User: A binder has to cover exposed hydrophobic side chains while accommodating the polar and charged groups between them. This site on a bacterial ethanolamine-phosphate cytidylyltransferase mixes leucines and aromatic rings with histidines and glutamates. How does a 79-residue helical minibinder handle that?

The target sequence is: MSIRVVVDMSVTLLHHGHIRLLRKAAKYGEVVVGLSTDEDIEKYKGHTPLLTWEFRKEILESIRYVSEVVKTPYIITNAVLDEHGAKFLIHGDDNFNAVSKDRLIVFSRTPAISSSMLVEYNRQYKLIKHPTNSDSDAKIHYETQIANNPDSRTTQQTGN

The starting binder is: SYEERFVRQSALLLQDAAARIEAMEAERQRLREAQARGELSEEEERELERLKSQLHYNYEMFYLQGKLFPEVEKALAEL

Predicted structure:
Amino acid sequence: MSIRVVVDMSVTLLHHGHIRLLRKAAKYGEVVVGLSTDEDIEKYKGHTPLLTWEFRKEILESIRYVSEVVKTPYIITNAVLDEHGAKFLIHGDDNFNAVSKDRLIVFSRTPAISSSMLVEYNRQYKLIKHPTNSDSDAKIHYETQIANNPDSRTTQQTGN
Amino acid sequence: SYEERFVRQSALLLQDAAARIEAMEAERQRLREAQARGELSEEEERELERLKSQLHYNYEMFYLQGKLFPEVEKALAEL
């Protein structure tokens, strides 16, 4: 039988780090993406994702390293791996799980969002939100988010 | 090719996301105008705050998703 592996992801923001992880995972066997539901993302992150589960699945299925996309609980267990016939869970070193150590493969990851991208976001966001110049909640939140932790917060929300 | 499918599919789905953002923005504006007239219930006040937060999140994700793949952003602009 061919080896199957689960790569768990939320993919609220799809980035090259996800694609690199999927490519590495494909060397182990058939890649099953364990994709978080909209409900779990809302529960754990506090917002409805920009793209629905079905849309995120469609994008993932267009990537050549992906064999299958399934709904999985937010935190993967050995039982979830068994349900999908998977030998290993594979994810980046910024993720978490509830599988036994002999069923886990961890890769170092590259940050998906750079400081320069966040600076450009701030510039473009101001251009998009004009012309009212009204004090908008979105503008205030964006500026606060950049000042506090420009790289890790967005990466944390998408790294799963 | 496979990359062409990824780019096209991503652009179409972001186009749909943009339409949903526009609809949410129209609702936020409607509630904001009603708030200015003192016409919101407590539930509608909470919904307005939720929409503000959700719109900010959606703008951030929409922008970043487009910029992470320049070819997708170009394809989206052509739709």
């Amino acid at each position: 039988m061919s080896i199957r592996v689960v790569v768990d992801m939320s993919v609220t923001l799809l980035h090259h780090g996800h694609i690199r992880l999927l490519r590495k995972a494909a060397k182990y066997g058939e890649v099953v993406v364990g994709l978080s539901t909209d409900e779990d993302i809302e529960k754990y992150k506090g917002h409805t994702p920009l793209l629905t589960w079905e849309f995120r699945k469609e994008i993932l299925e267009s990537i050549r390293y992906v064999s299958e996309v399934v709904k999985t609980p937010y935190i993967i267990t050995n039982a979830v791996l068994d349900e999908h016939g998977a030998k290993f869970l594979i994810h980046g070193d910024d993720n978490f799980n509830a599988v036994s150590k002999d069923r886990l493969i961890v890769f170092s990851r590259t940050p998906a969002i750079s400081s320069s991208m966040l600076v450009e976001y701030n510039r473009q966001y101001k251009l998009i939100k004009h012309p009212t110049n009204s004090d908008s909640d979105a503008k205030i939140h964006y500026e606060t988010q950049i000042a506090n932790n420009p790289d890790s917060r967005t990466t944390q929300q998408t790294g799963n | 090719s496979y990359e062409e499918r990824f780019v096209r599919q991503s652009a179409l789905l972001l186009q749909d996301a943009a339409a949903r953002i526009e609809a949410m923005e129209a609702e936020r504006q409607r509630l904001r105008e009603a708030q200015a007239r003192g016409e919101l219930s407590e539930e509608e006040e909470r919904e307005l705050e939720r929409l503000k937060s959700q719109l900010h999140y959606n703008y951030e994700m929409f922008y970043l998703q487009g910029k992470l793949f320049p070819e997708v952003e170009k394809a989206l602009a052509e739709l």

Expert: Every structure here is predicted, and each verdict on binding is computed from the modelled interface rather than measured. Each mutant of the binder is built on and compared with the reference, meaning the best design so far.

User: What does Lys52Arg do?

Expert: It is expected to reduce affinity greatly. Lys52, in binder helix 2, has no stable contact with the target, and the arginine mutant cannot be placed on the target reliably. The contacts do not explain why so conservative a mutation fares this badly. The starting design remains the reference.

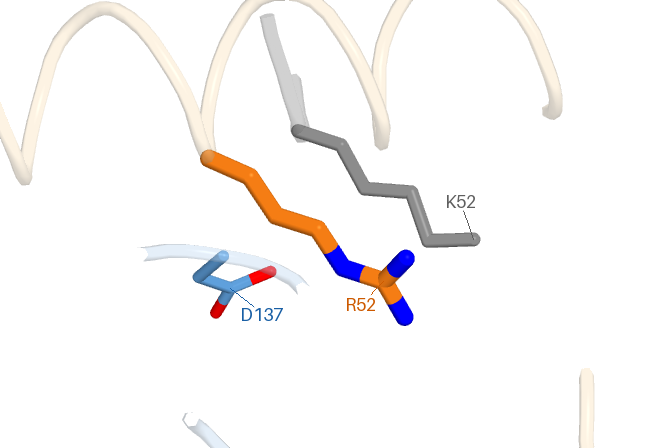
Lys52Arg is shown with target Asp137, with the old side chain gray, the new one orange and the target blue. Here and below, any dashes link polar atoms that lie close in one sampled model; the description keeps to bonds found in a majority of the models.

User: How about Gln9Val with Glu73Lys?

Expert: This pair is expected to enhance affinity greatly, and the mutant becomes the reference. In helix 1, Gln9 hydrogen-bonds to target Glu58. Valine gives up that bond but lies against Glu58, Ile59 and Ser62. In helix 3, Glu73 has no regular partner, whereas lysine reaches target Gln145. The binder also shifts, bringing its Ile21 to target Tyr142 and its Met61 to target Leu13. Better nonpolar packing may contribute, but neither mutation can be credited alone.

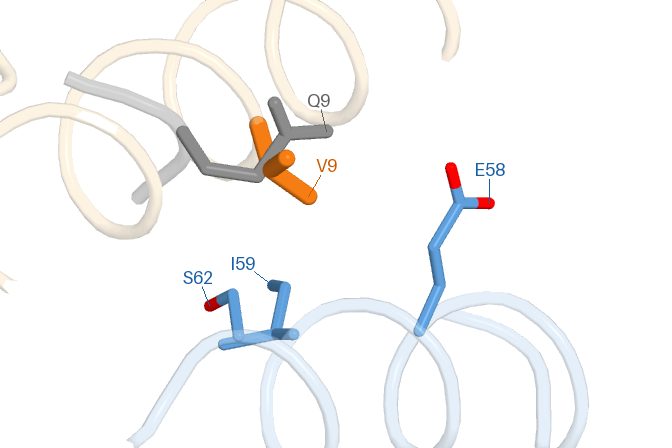
Gln9Val is shown with target Glu58, Ile59 and Ser62.

User: What happens with Phe62Tyr?

Expert: It is predicted to be harmless, with no gain, so Phe62 stays. That helix 2 ring sits against target Leu50, Tyr142, Gln145 and Ile146. Tyrosine only grazes Leu50, and the binder moves. The contacts leave it unclear why this loss of packing costs so little.

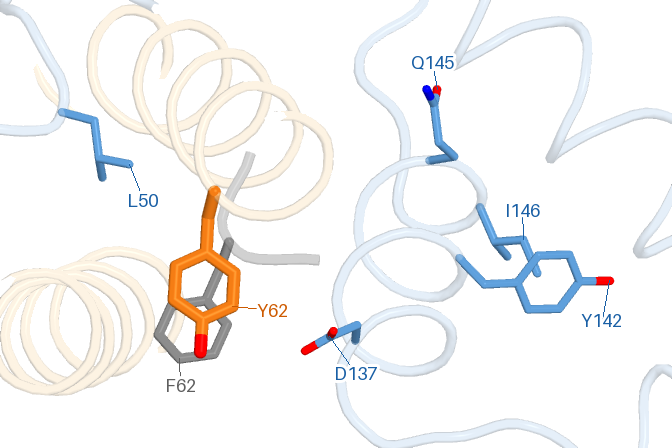
Phe62Tyr appears with target Leu50, Tyr142, Gln145 and Ile146.

User: And Tyr63Lys together with Leu76Phe?

Expert: Together they are expected to hurt, and neither is kept. Tyr63 in helix 2 meets target Ile128, His141 and Gln145, while lysine retains only His141. In helix 3, position 76 goes from no lasting contact to touching target Ile19, Ser62 and Ile63, and binder Phe6 loses Ile63 as the pose changes. The new ring may compete for that patch, though the two effects cannot be separated.

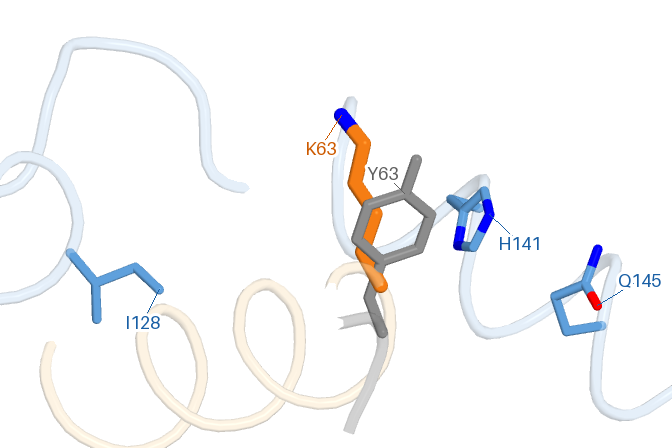
Tyr63Lys is drawn with target Ile128, His141 and Gln145.

User: What about Asn58Asp and Lys73Arg?

Expert: Predicted affinity is about the same, and the reference stands. Position 58 in helix 2 rests on target Leu50 as either amide or acid, and arginine meets target Gln145 as lysine does. Binder Leu68 picks up target Met117 without evident benefit.

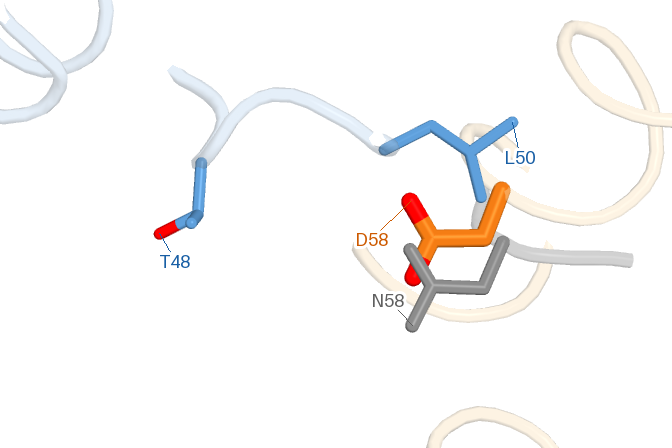
Asn58Asp is shown with target Thr48 and Leu50.

User: How does Leu13Ala in the binder fare?

Expert: It is expected to enhance affinity and is carried into the new reference. Leucine at this helix 1 position contacts target Phe55 and Ile59, while alanine contacts Leu51 and Phe55. The binder resettles, with its Ser10 now against target Ile59, although its Val9 leaves Ser62 and its Ile21 leaves Leu50. A smaller side chain plausibly lets the helix seat better on this hydrophobic surface.

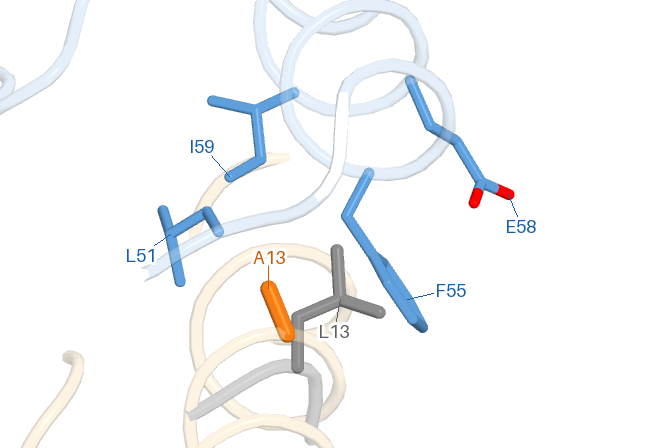
Leu13Ala appears with target Leu51, Phe55, Glu58 and Ile59.

User: What comes of Arg28Val with Leu68Phe?

Expert: The combination is predicted to be neutral and is not kept. Valine removes a helix 1 positive charge near target Lys139, but the salt bridge from binder Glu25 to that lysine also disappears, so the effects may cancel. In helix 2, phenylalanine keeps the contacts of Leu68 with target Leu13 and Met117 and adds His15.

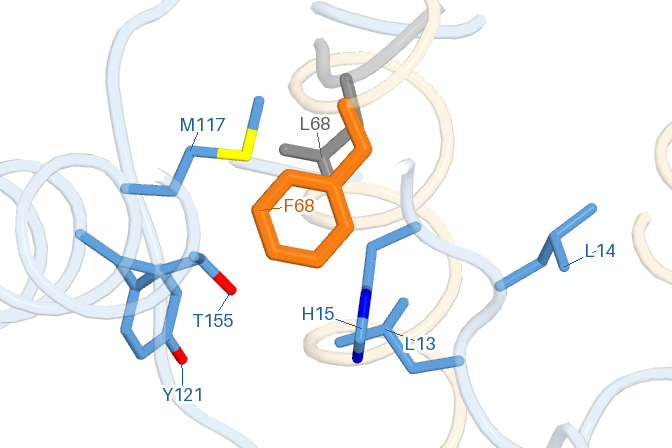
Leu68Phe is drawn with target Leu13, His15 and Met117.

User: What does Tyr63Leu do?

Expert: It is expected neither to help nor to hurt, so tyrosine stays. In this reference, Tyr63 lies against target His141 and Gln145, and its backbone hydrogen-bonds to Gln145. Leucine holds no persistent contact, which suggests that those interactions are dispensable.

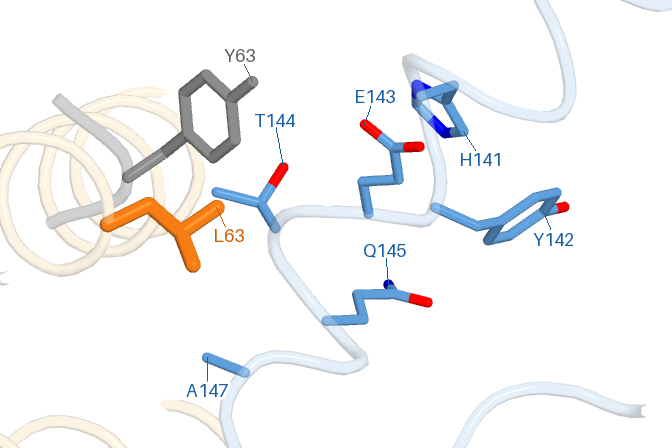
Tyr63Leu is shown with target His141, Tyr142 and Gln145.

User: And Arg28Gln plus Tyr57Thr?

Expert: These are predicted to be harmless, leaving the reference as it is. Glutamine removes the like charge near target Lys139 and finds no partner of its own. Threonine in helix 2 still touches target His47, as Tyr57 does, although binder Gln54 loses that histidine. The large ring at 57 seems unnecessary.

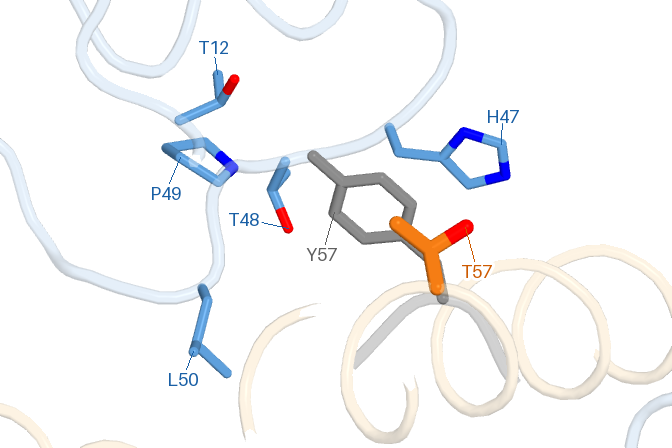
Tyr57Thr appears with target His47, Thr48 and Pro49.

User: What about Tyr2Lys?

Expert: Little change in affinity is expected, and Tyr2 is retained. At the start of helix 1, it covers target Ser62, Ile63 and Arg64. In a shifted pose, lysine keeps Arg64 and hydrogen-bonds to the backbone of target Glu61, perhaps making up for the lost packing.

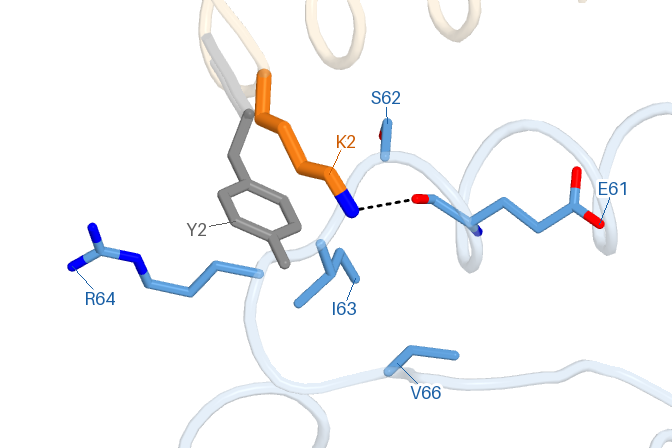
Tyr2Lys is drawn with target Glu61, Ser62, Ile63 and Arg64.

User: How does Gln54Asn compare?

Expert: It is predicted to be neutral and is not adopted. Gln54 in helix 2 touches target His47 and Thr48 and hydrogen-bonds to the Thr48 backbone. The shorter amide keeps that bond and also bonds to the Thr48 side chain. However, it leaves His47, as does binder Ser53 when the pose adjusts, so this looks like an even trade.

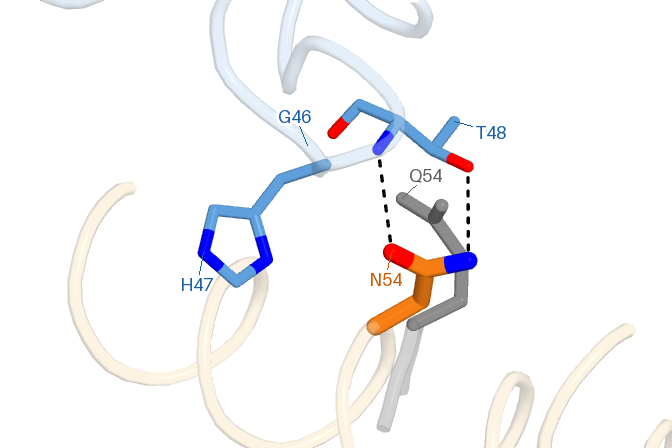
Gln54Asn is shown with target Gly46, His47 and Thr48.

User: What happens with Ala17Val?

Expert: This mutation is expected to reduce affinity, so alanine stays. Either residue at this helix 1 position contacts target Leu50, but with valine, binder Ala13 loses target Leu51 and binder Phe62 loses Leu50. The branched side chain probably takes up room that its neighbours need to approach the target.

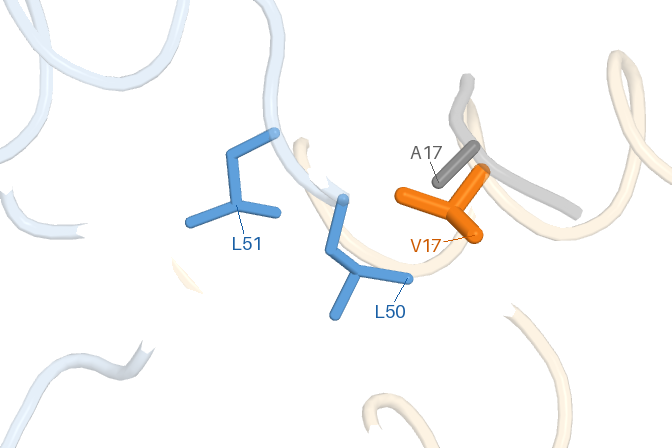
Ala17Val appears with target Leu50 and Leu51.

User: And Arg5Gln with Ser53Gln?

Expert: The pair is predicted to be harmless but does not replace the reference. Position 5 in helix 1 meets target Ser62 either way. In helix 2, Ser53 hydrogen-bonds to target His47, which glutamine merely brushes in the altered pose. That bond does not appear essential.

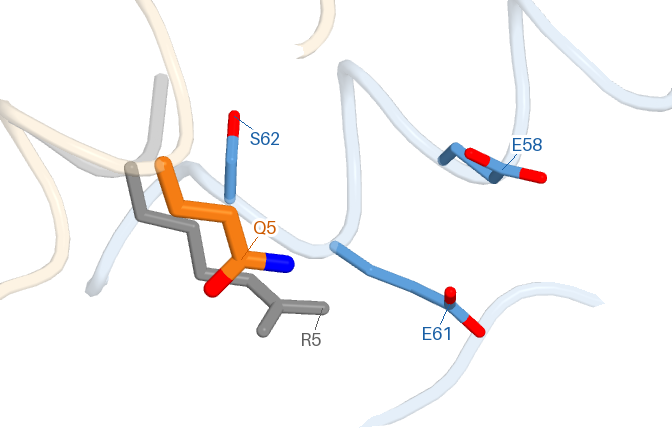
Arg5Gln is drawn with target Glu58, Glu61 and Ser62.

User: What do Phe6Glu and Phe69Met do together?

Expert: They are predicted to be harmful, and both are dropped. Phe6 in helix 1 nestles against target Leu14, Ile59 and Ile63, which glutamate hardly reaches. Phe69, in the loop after helix 2, covers target Leu14, His15, His16 and Ile19, while methionine makes no settled contact. The binder shifts, presumably because this largely hydrophobic patch loses its aromatic partners, but each mutation's share is unknown.

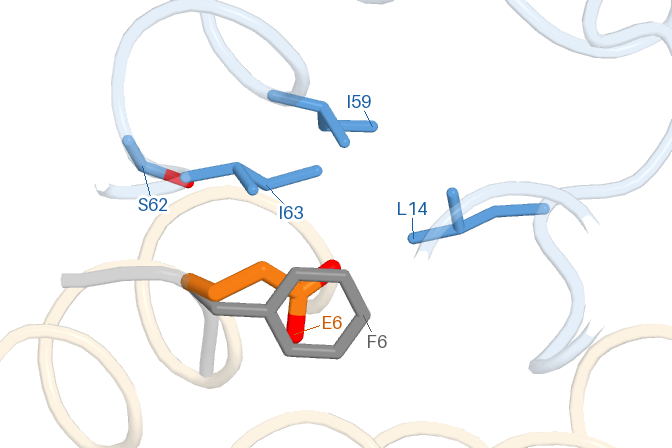
Phe6Glu is shown with target Leu14, Ile59, Ser62 and Ile63.

User: What about Phe6Lys alone?

Expert: It is expected to hurt, and Phe6 stays. Lysine only skims target Ser62 and Ile63, in place of the ring's packing on Leu14, Ile59 and Ile63. Helix 1 makes some new contacts as the binder moves, but its Tyr2, Arg5 and Val9 lose target Arg64, Ser62 and Glu58, respectively. This mutant isolates position 6 and suggests that a flexible, charged chain is a poor substitute for a hydrophobic ring there.

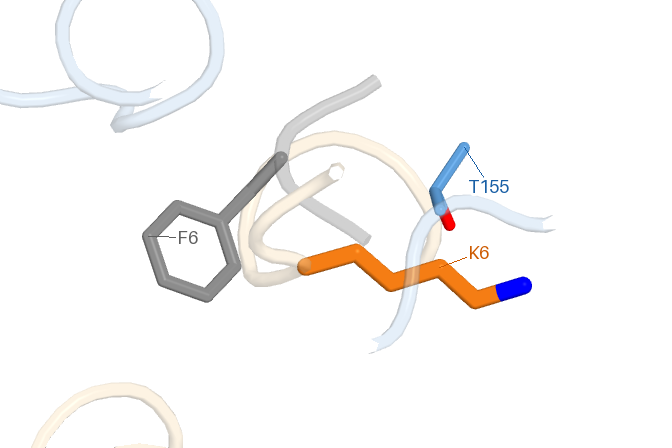
Phe6Lys is shown with target Thr155, with the old binder overlaid on the new pose.

User: How about Ala17Glu with Tyr63Trp?

Expert: Reduced affinity is expected, so the reference holds. Glutamate touches target Leu51 as well as alanine's partner, Leu50. Tryptophan leaves target Gln145 to lie against Glu120, Tyr121 and His141, hydrogen-bonding to the histidine. The pose changes, and binder Gln65 and Phe69 lose their packing on target Leu14. A larger, charged residue among leucines is a plausible cause, consistent with Ala17Val, but tryptophan may contribute.

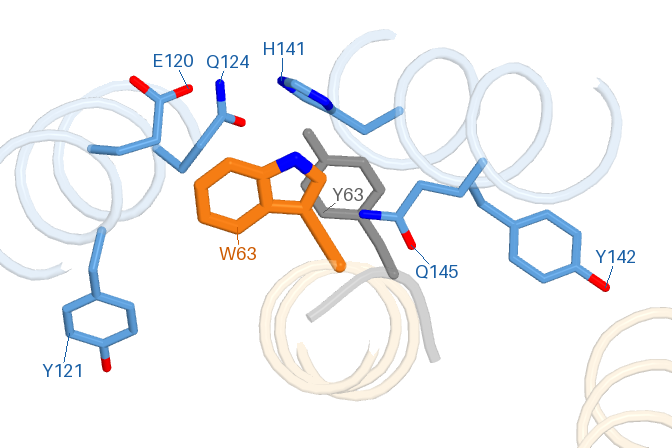
Tyr63Trp appears with target Glu120, Tyr121, His141 and Gln145.

User: What does Tyr2Glu do?

Expert: It is predicted to be harmless, without displacing the reference. Glutamate keeps tyrosine's contact with target Arg64 and gives up Ser62 and Ile63. Since lysine is tolerated too, neither the ring nor a particular charge seems important here.

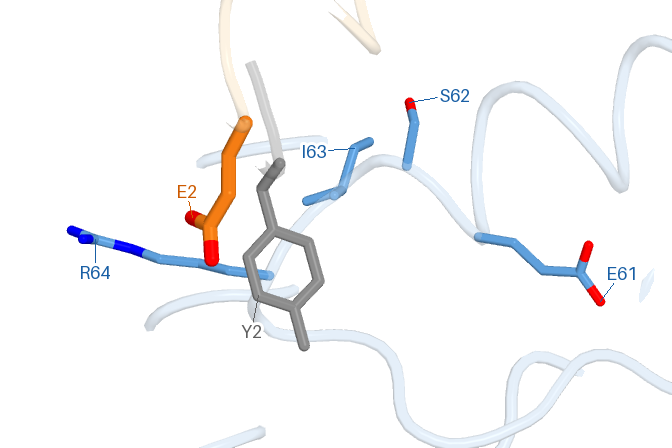
Tyr2Glu is drawn with target Glu61, Ser62, Ile63 and Arg64.

User: Which design is best overall, and what does this target want from a binder?

Expert: The best carries Gln9Val, Leu13Ala and Glu73Lys. Its interface is modelled with confidence, and its predicted binding is far better than that of the start.

Its sequence is: SYEERFVRVSALALQDAAARIEAMEAERQRLREAQARGELSEEEERELERLKSQLHYNYEMFYLQGKLFPEVKKALAEL

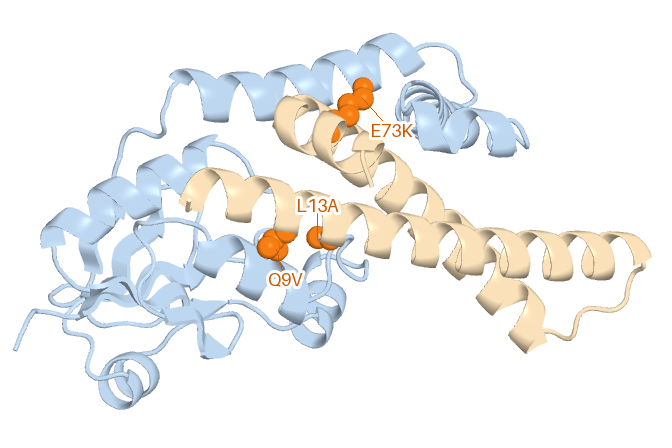
The whole final complex shows the target in pale blue and the binder in pale orange, with side chains that differ from the start as orange spheres.

The predictions favor hydrophobic cover for the patch around target Leu14, Ile59 and Ile63. Binder Phe6 has the clearest support, while Phe69 covers the adjoining surface but is changed only in a pair. Further along helix 1, they favor compact nonpolar residues: alanine at 13 against target Leu51 and Phe55, and alanine at 17 against target Leu50. Binder Val9, by target Glu58 and Ile59, and binder Lys73, by target Gln145, are favored as a combination.

On helix 2, Met61, Phe62, Leu64 and Leu68 supply modelled packing around target Leu13, Leu50 and Tyr142, while the amides of binder Gln54 and Gln65 bond to the target backbone. Several of these are never varied, so their importance is inferred from contacts. Binder positions 2, 5, 28, 53, 57 and 58 tolerate the substitutions tried.

The predictions disfavor charge in place of Phe6, added bulk at 13 or 17, the pairs Tyr63Lys with Leu76Phe and Ala17Glu with Tyr63Trp, and, for unexplained reasons, arginine at 52. Overall, they favor a close fit of helix 1 over simply adding larger side chains or more hydrogen bonds.